# Minibinder variants against precorrin-6A synthase

The target was precorrin-6A synthase [deacetylating].

Target sequence: MRKVLIIGIGAGNPDYLTVQAIEALNEADVFFIPDKGSDKAALRSLREEICARFIRQPGYRFVPIAVPVRAKSDDYKADVADWHAAIEARYTALLQSELAEGETGAFLVWGDPALYDSTLRIIQAIDAKAPFPFAYTVIPGITSVQALAAQHRIALNRIGEPVHVTTGRKLGEALPEGADTVVMLDGEQAFKRLIGQGLEIYWGAYLGTPEEILISGPLDEVAEEIDRRRREARAANGWIMDTYLLRKSDSKPKSDAPPKSDAPPKSYAPPKCGAP

Starting binder: SEEELQDLEKIRIYLMRLTQMGGTEEDAKELKRLMKKYGINDLHDFFEKVQRSGDDDLWNVFMEYVMMMI

Predicted complex (target, then binder):
Amino acid sequence: MRKVLIIGIGAGNPDYLTVQAIEALNEADVFFIPDKGSDKAALRSLREEICARFIRQPGYRFVPIAVPVRAKSDDYKADVADWHAAIEARYTALLQSELAEGETGAFLVWGDPALYDSTLRIIQAIDAKAPFPFAYTVIPGITSVQALAAQHRIALNRIGEPVHVTTGRKLGEALPEGADTVVMLDGEQAFKRLIGQGLEIYWGAYLGTPEEILISGPLDEVAEEIDRRRREARAANGWIMDTYLLRKSDSKPKSDAPPKSDAPPKSYAPPKCGAP
Amino acid sequence: SEEELQDLEKIRIYLMRLTQMGGTEEDAKELKRLMKKYGINDLHDFFEKVQRSGDDDLWNVFMEYVMMMI
């Protein structure tokens, strides 16, 4: 029987791999890696570096999730009635052609397979149709949310209260009552809509990497610094994806702790990676 | 404008092709041409514009594309 592992590999720092993920890496024969095209293929990907670092035995191989052979017509309309069905068919064919009977294949997912990644959904859809016998297993990973909380030394929830997880696109103009709110996938600093509401922010970018940035404090006081640091980092790196937690400030005056800036000691210095 | 609406639909279709349907180098070139036409010079600028659009289908397809590229 063919096996498929969907492995959460954490949010960009190889030290975020779990022991379970490392054991899963060592079970796999085939790694399905996105193909970034020829002009980006000169550098070893962080996924490949993770495999080289943590796999104890040779004999595994990488299989690109391929770019197609040739251009279609200039007709911009899709020929497929449902693009989810097209992805599913592509992955089905990939598994059948590249994963031999009795082999174990792996997909490496940034962060955790449960959050904002389609691999699990695709494999579930294939399994539901059962086009050939296979089994799959999901291995959890450390998301940017957990990394954010750890680096700021905070709990995500207040005692007895819920946590709301959302995206920048879906962040409203007020926080849900009684809930601290985690915001992921924010291209526009959606927290700016919430200035003036007595909130604290715990903000991070490039979590777990040498380029990590951490800023925390009263939202009204640190929003400008966040904007400045985002602009500088985007200019330097070309891309930034931040994660942050918003919560209602305590009504008491704060201690003299300044807004935190990121300067952790380097515990690992791999090639740079921008985690999701 | 009607041209801008047609171009937005083309962008969505090319993103779908590139992420799911075995999109080609020619599809990627066309997407890049359309991005350039509208002054979208990098992936993050594209991210901001997709977020601003409020279009759920475009957002989902765009995020798949981003995860392939990073």
């Amino acid at each position: 029987m063919r096996k498929v592992l969907i492995i959460g590999i954490g949010a960009g720092n190889p030290d975020y791999l779990t022991v379970q993920a490392i054991e899963a890496l060592n079970e796999a024969d085939v790694f399905f890696i996105p193909d970034k095209g020829s002009d980006k293929a000169a550098l070893r990907s962080l996924r490949e570096e993770i495999c080289a670092r943590f796999i104890r035995q040779p004999g595994y191989r990488f299989v690109p999730i391929a770019v197609p052979v040739r251009a279609k017509s200039d007709d911009y309309k899709a020929d497929v009635a449902d693009w989810h069905a097209a992805i599913e068919a592509r992955y089905t064919a990939l598994l059948q052609s590249e994963l031999a009977e009795g082999e174990t294949g792996a997909f490496l997912v940034w962060g955790d397979p449960a959050l904002y990644d389609s691999t699990l959904r695709i494999i579930q859809a294939i399994d539901a149709k059962a086009p050939f016998p296979f089994a799959y297993t999901v291995i959890p990973g450390i998301t940017s949310v957990q990394a954010l909380a750890a680096q700021h030394r905070i709990a995500l929830n207040r005692i007895g209260e819920p946590v709301h997880v959302t995206t920048g696109r879906k962040l409203g103009e007020a926080l849900p009552e009684g809930a601290d709110t985690v915001v992921m996938l924010d291209g526009e600093q959606a927290f700016k809509r919430l200035i003036g509401q007595g909130l604290e922010i715990y903000w991070g970018a490039y979590l777990g990497t040498p380029e990590e940035i951490l800023i925390s404090g009263p939202l009204d006081e640190v929003a400008e610094e966040i904007d400045r640091r985002r602009r500088e980092a985007r200019a330097a790196n070309g891309w930034i994806m931040d994660t942050y937690l918003l919560r209602k400030s305590d009504s008491k005056p704060k201690s003299d702790a300044p807004p935190k800036s990121d300067a952790p000691p380097k515990s690992y210095a791999p090639p740079k990676c921008g985690a999701p | 404008s009607e041209e801008e609406l047609q171009d937005l639909e083309k962008i969505r279709i090319y993103l779908m092709r590139l992420t799911q349907m075995g999109g080609t180098e020619e599809d990627a070139k066309e997407l890049k041409r359309l991005m350039k036409k509208y002054g979208i010079n990098d992936l993050h600028d594209f991210f901001e514009k997709v977020q601003r659009s409020g279009d759920d289908d475009l957002w989902n397809v765009f995020m798949e594309y981003v995860m392939m590229m990073i």

Every structure and every effect of a swap described here came from computational prediction, not from measurement.

## Round 1: L43V, E48Y, Q51M

The swaps L43V, E48Y and Q51M, all in binder helix 3, came out behind the starting design in the prediction. They shortened a leucine and replaced two polar side chains with more hydrophobic ones. Neither version had a reliable placement on the target, so contacts could not explain the loss. The start remained the working design.

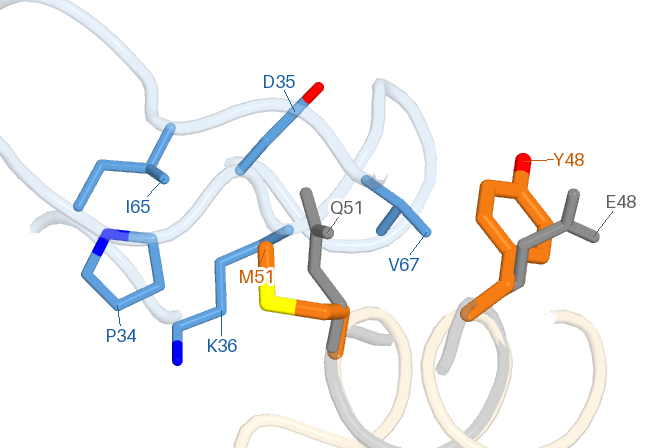
Q51M and E48Y near target Pro34, Lys36 and Ile65, with the old binder laid onto the new pose (old side chains gray, new ones orange, target residues blue). In every panel, a dashed line is a polar contact in that particular model; the text counts only contacts that most of the models share.

## Round 2: V66I

V66I, in helix 4, finished about level with the working design. Isoleucine added one carbon while keeping valine's branched, nonpolar character. The binder's position stayed uncertain, and the swap was dropped.

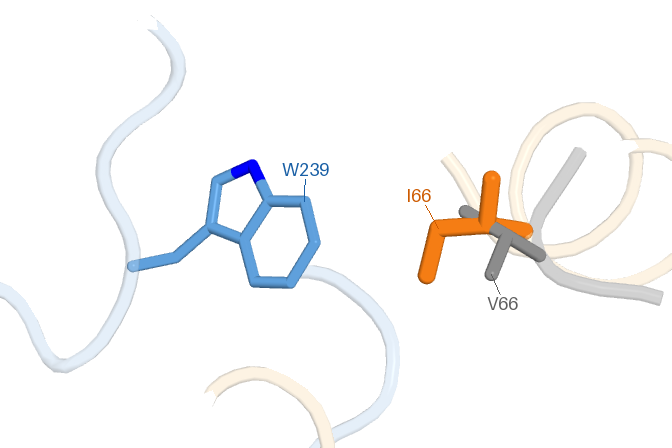
V66I beside target Trp239.

## Round 3: E26D

With E26D in helix 2, the prediction was essentially unchanged. The negative charge moved closer to the backbone, but no dependable interface appeared, and the binder kept Glu26.

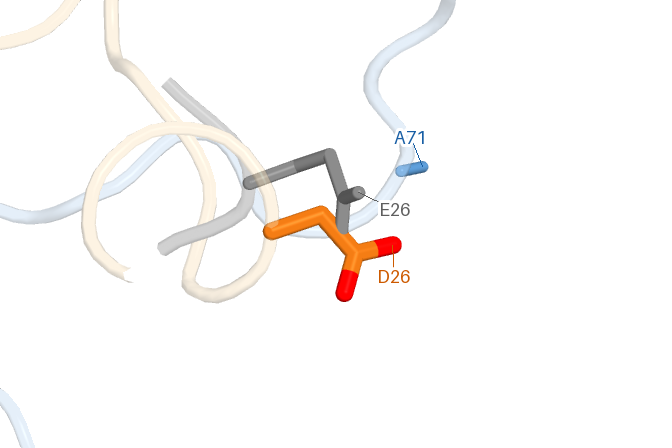
E26D shown with target Ala71.

## Round 4: M16I, R17Y, M69Q

Combining M16I and R17Y in helix 1 with M69Q in helix 4 produced a near tie with the working design. This variant did settle into a defined position. Binder Ile16 rested against target Trp83, while binder Tyr17 lay against target Tyr76 and Val80 and hydrogen-bonded to the Tyr76 backbone. Binder Gln69 only grazed target Pro34, Ile65 and Tyr91. These plausible contacts brought no overall gain, and none of the swaps was kept.

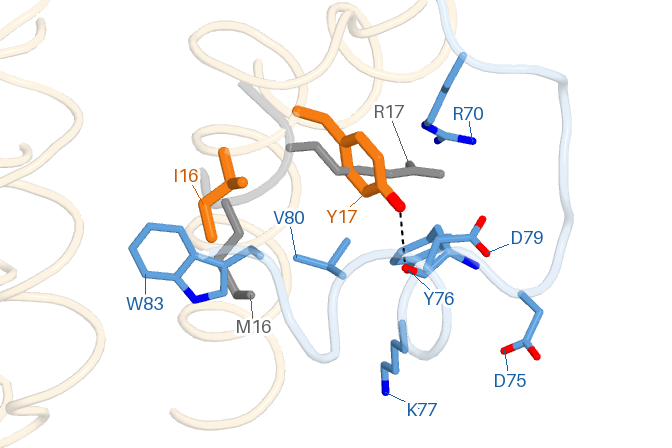
R17Y and M16I with target Tyr76, Val80 and Trp83.

## Round 5: Q51K, M68I

Q51K in helix 3 and M68I in helix 4 together fell behind in the prediction. One added a positive charge, and the other traded a flexible side chain for a stiffer, branched one. With no trustworthy model of the complex, the cause was unclear, and both were discarded.

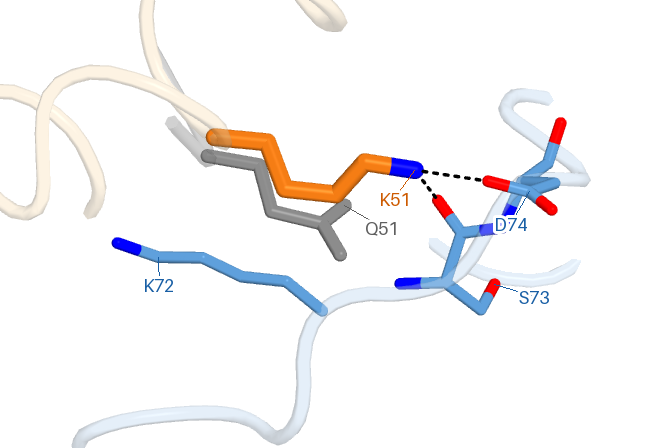
Q51K near target Lys72, Ser73 and Asp74, with the old binder laid onto the new pose.

## Round 6: K10M, M16I, F47I

The variant carrying K10M and M16I in helix 1 and F47I in helix 3 came out behind. It lost a charge and an aromatic ring, and although it shared Ile16 with the round 4 variant, it found no clear position on the target. Ile16 was therefore no guarantee of a defined interface. The working design stayed as it was.

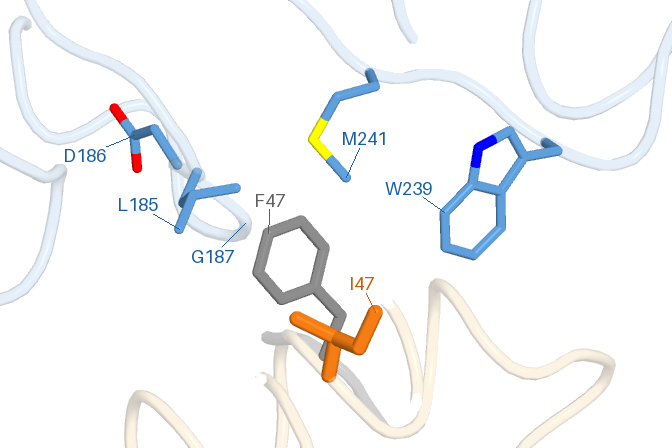
F47I with target Leu185, Trp239 and Met241.

## Round 7: M21F

M21F, in a binder loop, left the variant behind the working design and was not kept. A rigid ring may have been harder to accommodate than methionine's flexible chain, but both placements were too uncertain to check that idea.

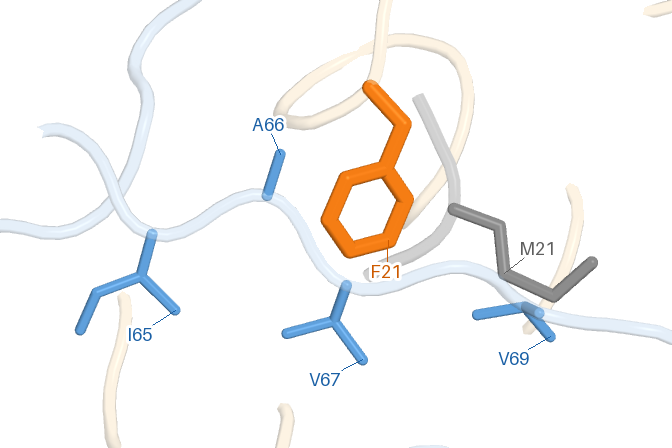
M21F near target Ala66, Val67 and Val69, with the old binder laid onto the new pose.

## Round 8: K10E, T24D, F47A

The prediction put K10E (helix 1), T24D (a loop) and F47A (helix 3) behind the working design. Together they made the binder more negative and cut a large hydrophobic side chain down to a methyl group. No reliable contacts showed which change mattered, and the starting sequence was retained.

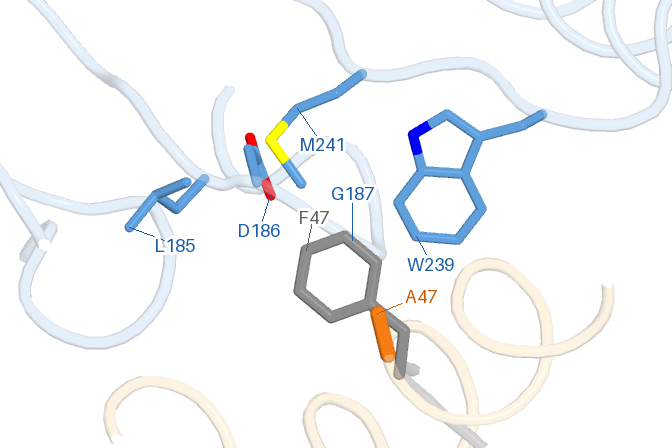
F47A with target Leu185, Gly187 and Trp239.

## Round 9: E9K, M16I, I70L

E9K and M16I in helix 1, with I70L at the binder's C-terminus, came out ahead in the prediction. The binder now had a defined position, with its Ile16 nestled against target Trp83 and Ile87, a hydrophobic patch suited to a branched aliphatic side chain. Binder Leu70 brushed target Arg47 and Trp110, and binder Lys9 had no consistent partner.

M16I had already appeared in a tie and a loss, so the gain could be credited only to the combination. All three swaps entered the working design.

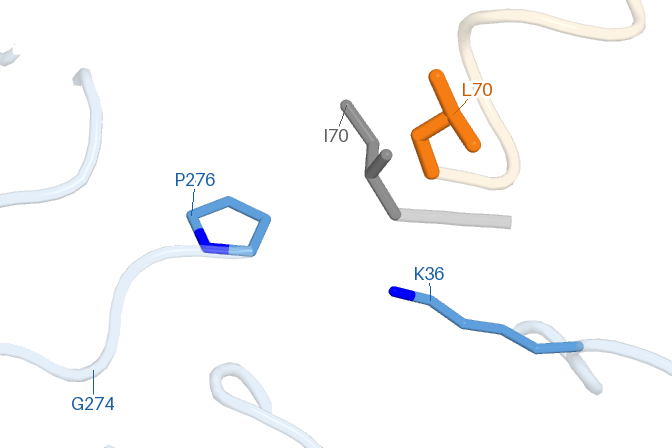
I70L with target Lys36, Gly274 and Pro276.

## Round 10: H44I, V61L

H44I in helix 3 and V61L in helix 4 landed far behind the new working design. Binder His44 had fitted against target Arg234, Trp239 and Ile240, hydrogen-bonding to Arg234 and the Ile240 backbone, whereas binder Val61 had only skimmed target Trp83. The variant lost its defined position and was dropped. Isoleucine's side chain cannot form hydrogen bonds, which made H44I the likelier cause, though it was not tested alone.

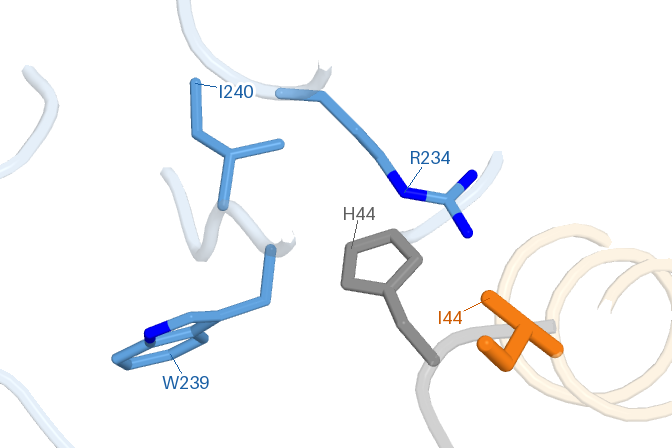
H44I with target Arg234, Trp239 and Ile240, the variant laid onto the earlier design's pose.

## Round 11: Y65E

On its own, Y65E in helix 4 put the binder far behind in the prediction. Binder Tyr65 had hydrogen-bonded to target His84 and sat among His84, Ile87, Ser118 and Ile122. With glutamate, no convincing complex remained. Removing the ring and bringing a charge next to two isoleucines probably suited this partly hydrophobic site poorly. Tyr65 stayed.

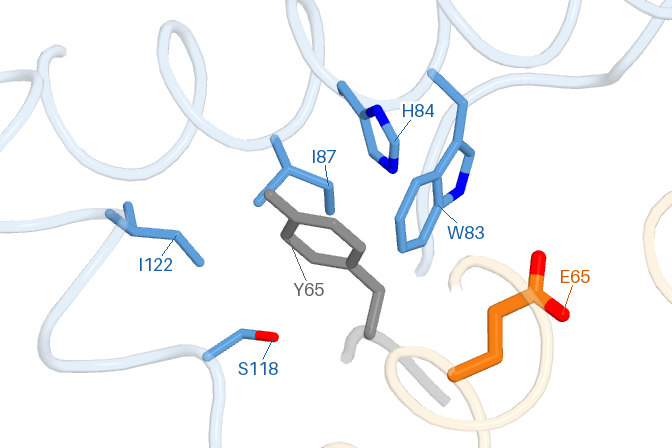
Y65E among target Trp83, His84, Ile87 and Ile122.

## Round 12: F47T, M68K

The pair F47T (helix 3) and M68K (helix 4) came out far behind. Binder Phe47 had covered target Leu185, Asp186, Gly187 and Met241. Binder Met68 had leaned on target Ser118 and Thr119, with its backbone hydrogen-bonded to target Arg47. The variant could not be placed reliably, plausibly because both swaps put polar groups where nonpolar side chains had packed. Neither was carried forward.

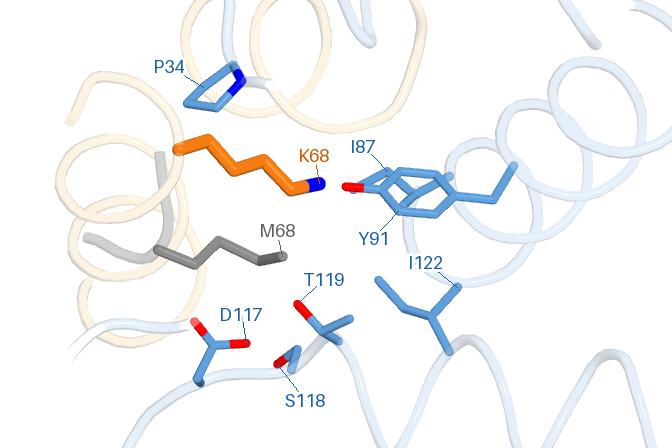
M68K near target Ile87, Ser118 and Thr119, the variant laid onto the earlier design's pose.

## Round 13: D56R, M68Y

D56R and M68Y, both in helix 4, trailed the working design by a wide margin. Binder Asp56 had formed salt bridges with target Arg169 and Lys170, so an arginine there would be expected to meet repulsion. Tyrosine may also have been too bulky where binder Met68 had met target Ser118 and Thr119. The placement became uncertain, the two effects could not be separated, and both swaps were set aside.

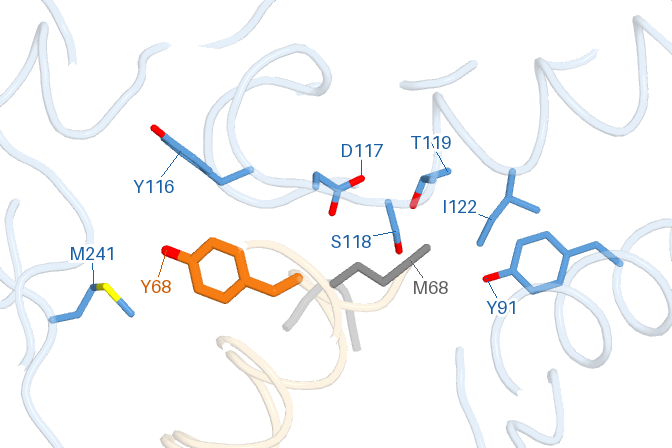
M68Y with target Tyr91, Tyr116, Ser118 and Thr119.

## Round 14: M63I

The single swap M63I, in helix 4, moved ahead in the prediction and joined the working design. Isoleucine contacted target Leu185, just as methionine had. The new contacts arose elsewhere: binder Gln20 reached target Ile87, binder Tyr65 met target Trp83, and binder Met67 met target Leu185. A shorter, branched side chain may have let the surrounding surface sit closer while preserving the hydrophobic contact.

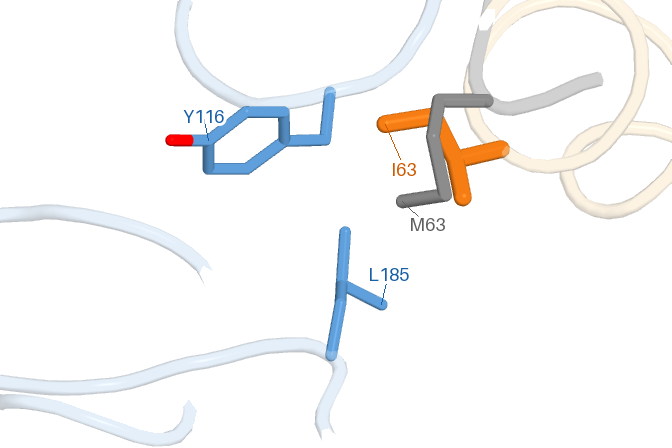
M63I beside target Tyr116 and Leu185.

## Round 15: G22F, G54W, E64A

Two loop swaps, G22F and G54W, together with E64A in helix 4, finished far behind. The backbone of binder Gly22 had hydrogen-bonded to that of target Val69, and the backbone of binder Gly54 to target Arg169. Binder Glu64 had made a salt bridge with target Arg121, lain against Tyr116, and hydrogen-bonded to Ser118 and the Asp117 backbone.

The variant had no dependable position and was rejected. Large rings could have distorted the glycine loops, and alanine could not supply the salt bridge, so any of the three might have contributed.

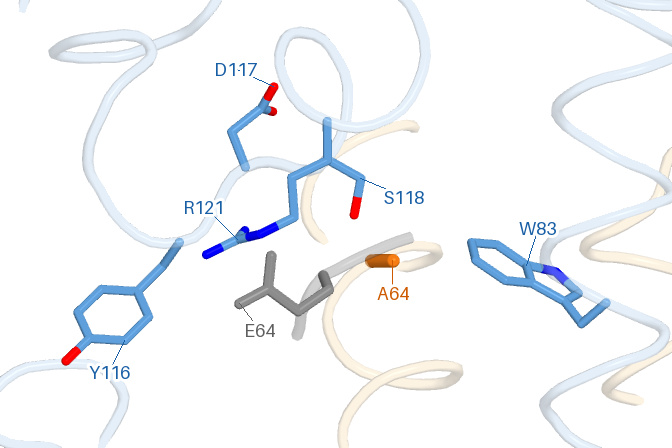
E64A with target Tyr116, Asp117, Ser118 and Arg121.

## Round 16: R12L, I63V

R12L in helix 1 and I63V in helix 4 came out far ahead in the prediction, and both were kept. Binder Arg12 had lacked a regular partner, while Leu12 lightly touched target Tyr76. Binder Val63 preserved the contact with target Leu185.

The binder also shifted. Its Lys9, Ile13 and Arg17 gained contacts with target Tyr76, Asp79 and Lys72, respectively. Its Gln20 let go of target Ile87 and Tyr91, and its Met21 left target Ala86. The swapped residues' own contacts changed too little to explain the large gain, which may have come from this reseating. Neither swap could be credited alone.

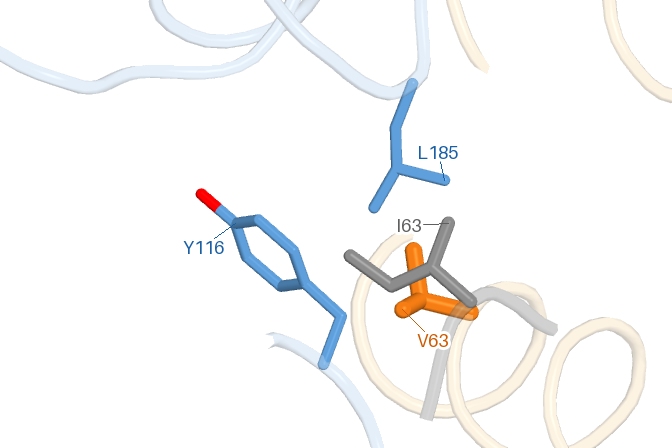
I63V beside target Tyr116 and Leu185.

## Round 17: R17I, E48W, E64K

With R17I (helix 1), E48W (helix 3) and E64K (helix 4), the binder dropped far behind the working design. Binder Arg17 had contacted target Lys72, whereas Ile17 met target Tyr76. Binder Trp48 still touched target Glu188 and hydrogen-bonded to the Gly187 backbone, but lacked Glu48's salt bridge to target Arg234. Binder Glu64 had lain against target Trp83 and His84, hydrogen-bonded to His84 and paired with Arg121. Lys64 made only a backbone hydrogen bond to target Ser118.

The binder shifted again, gaining contacts at target Arg70, Lys72 and Trp83 while giving up others at Val67, Tyr76 and Asp79. Removing the acidic partners of two target arginines was a likely reason for the loss, though no swap was isolated. None was kept.

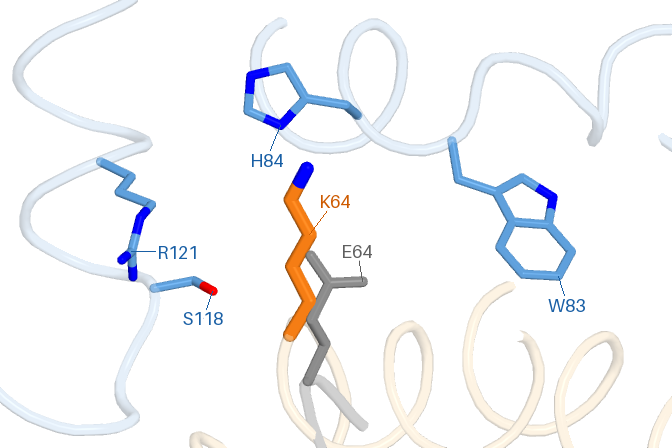
E64K with target Trp83, His84, Ser118 and Arg121.

## The resulting design: E9K, R12L, M16I, M63V, I70L

The working design from round 16 was the best overall, far ahead of the start and with a confidently predicted interface.

Final binder: SEEELQDLKKILIYLIRLTQMGGTEEDAKELKRLMKKYGINDLHDFFEKVQRSGDDDLWNVFVEYVMMML

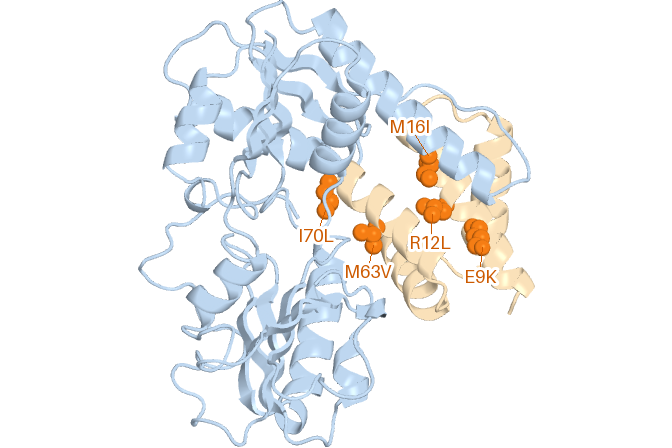
The final complex, with the target pale blue, the binder pale orange and side chains that differ from the start as orange spheres.

## What the predictions favored

The predictions favored acidic binder residues opposite the target's basic ones: Asp56 at target Arg169 and Lys170, Glu64 at target Arg121, and Asp42, Asp45 and Glu48 around target Arg234. Nearby, binder Arg52 paired with target Glu188, binder Gln51 hydrogen-bonded to target Asp186, and the polar ring of binder His44 fitted against target Arg234, Trp239 and Ile240.

Hydrophobic packing centered on two patches. Binder Ile16, Val61, Tyr65 and Met68 covered the target helix bearing Val80, Trp83 and Ile87, with binder Ile13 alongside at target Tyr76. Binder Leu43, Phe47, Trp59, Val63 and Val66 covered the region around target Leu185 and Trp239. The leading designs kept aromatic rings at binder positions 47 and 65 and had a compact, branched side chain at 63.

The clearest change to avoid was glutamate in place of binder Tyr65, and phenylalanine at binder position 21 also fell behind on its own in the starting sequence. Variants that replaced binder His44, Phe47, Gln51 or Met68, removed the acids at 48, 56 or 64, or put bulky rings at Gly22 and Gly54 all came out behind too. Those swaps were made in combinations, so the case against each one individually was less certain.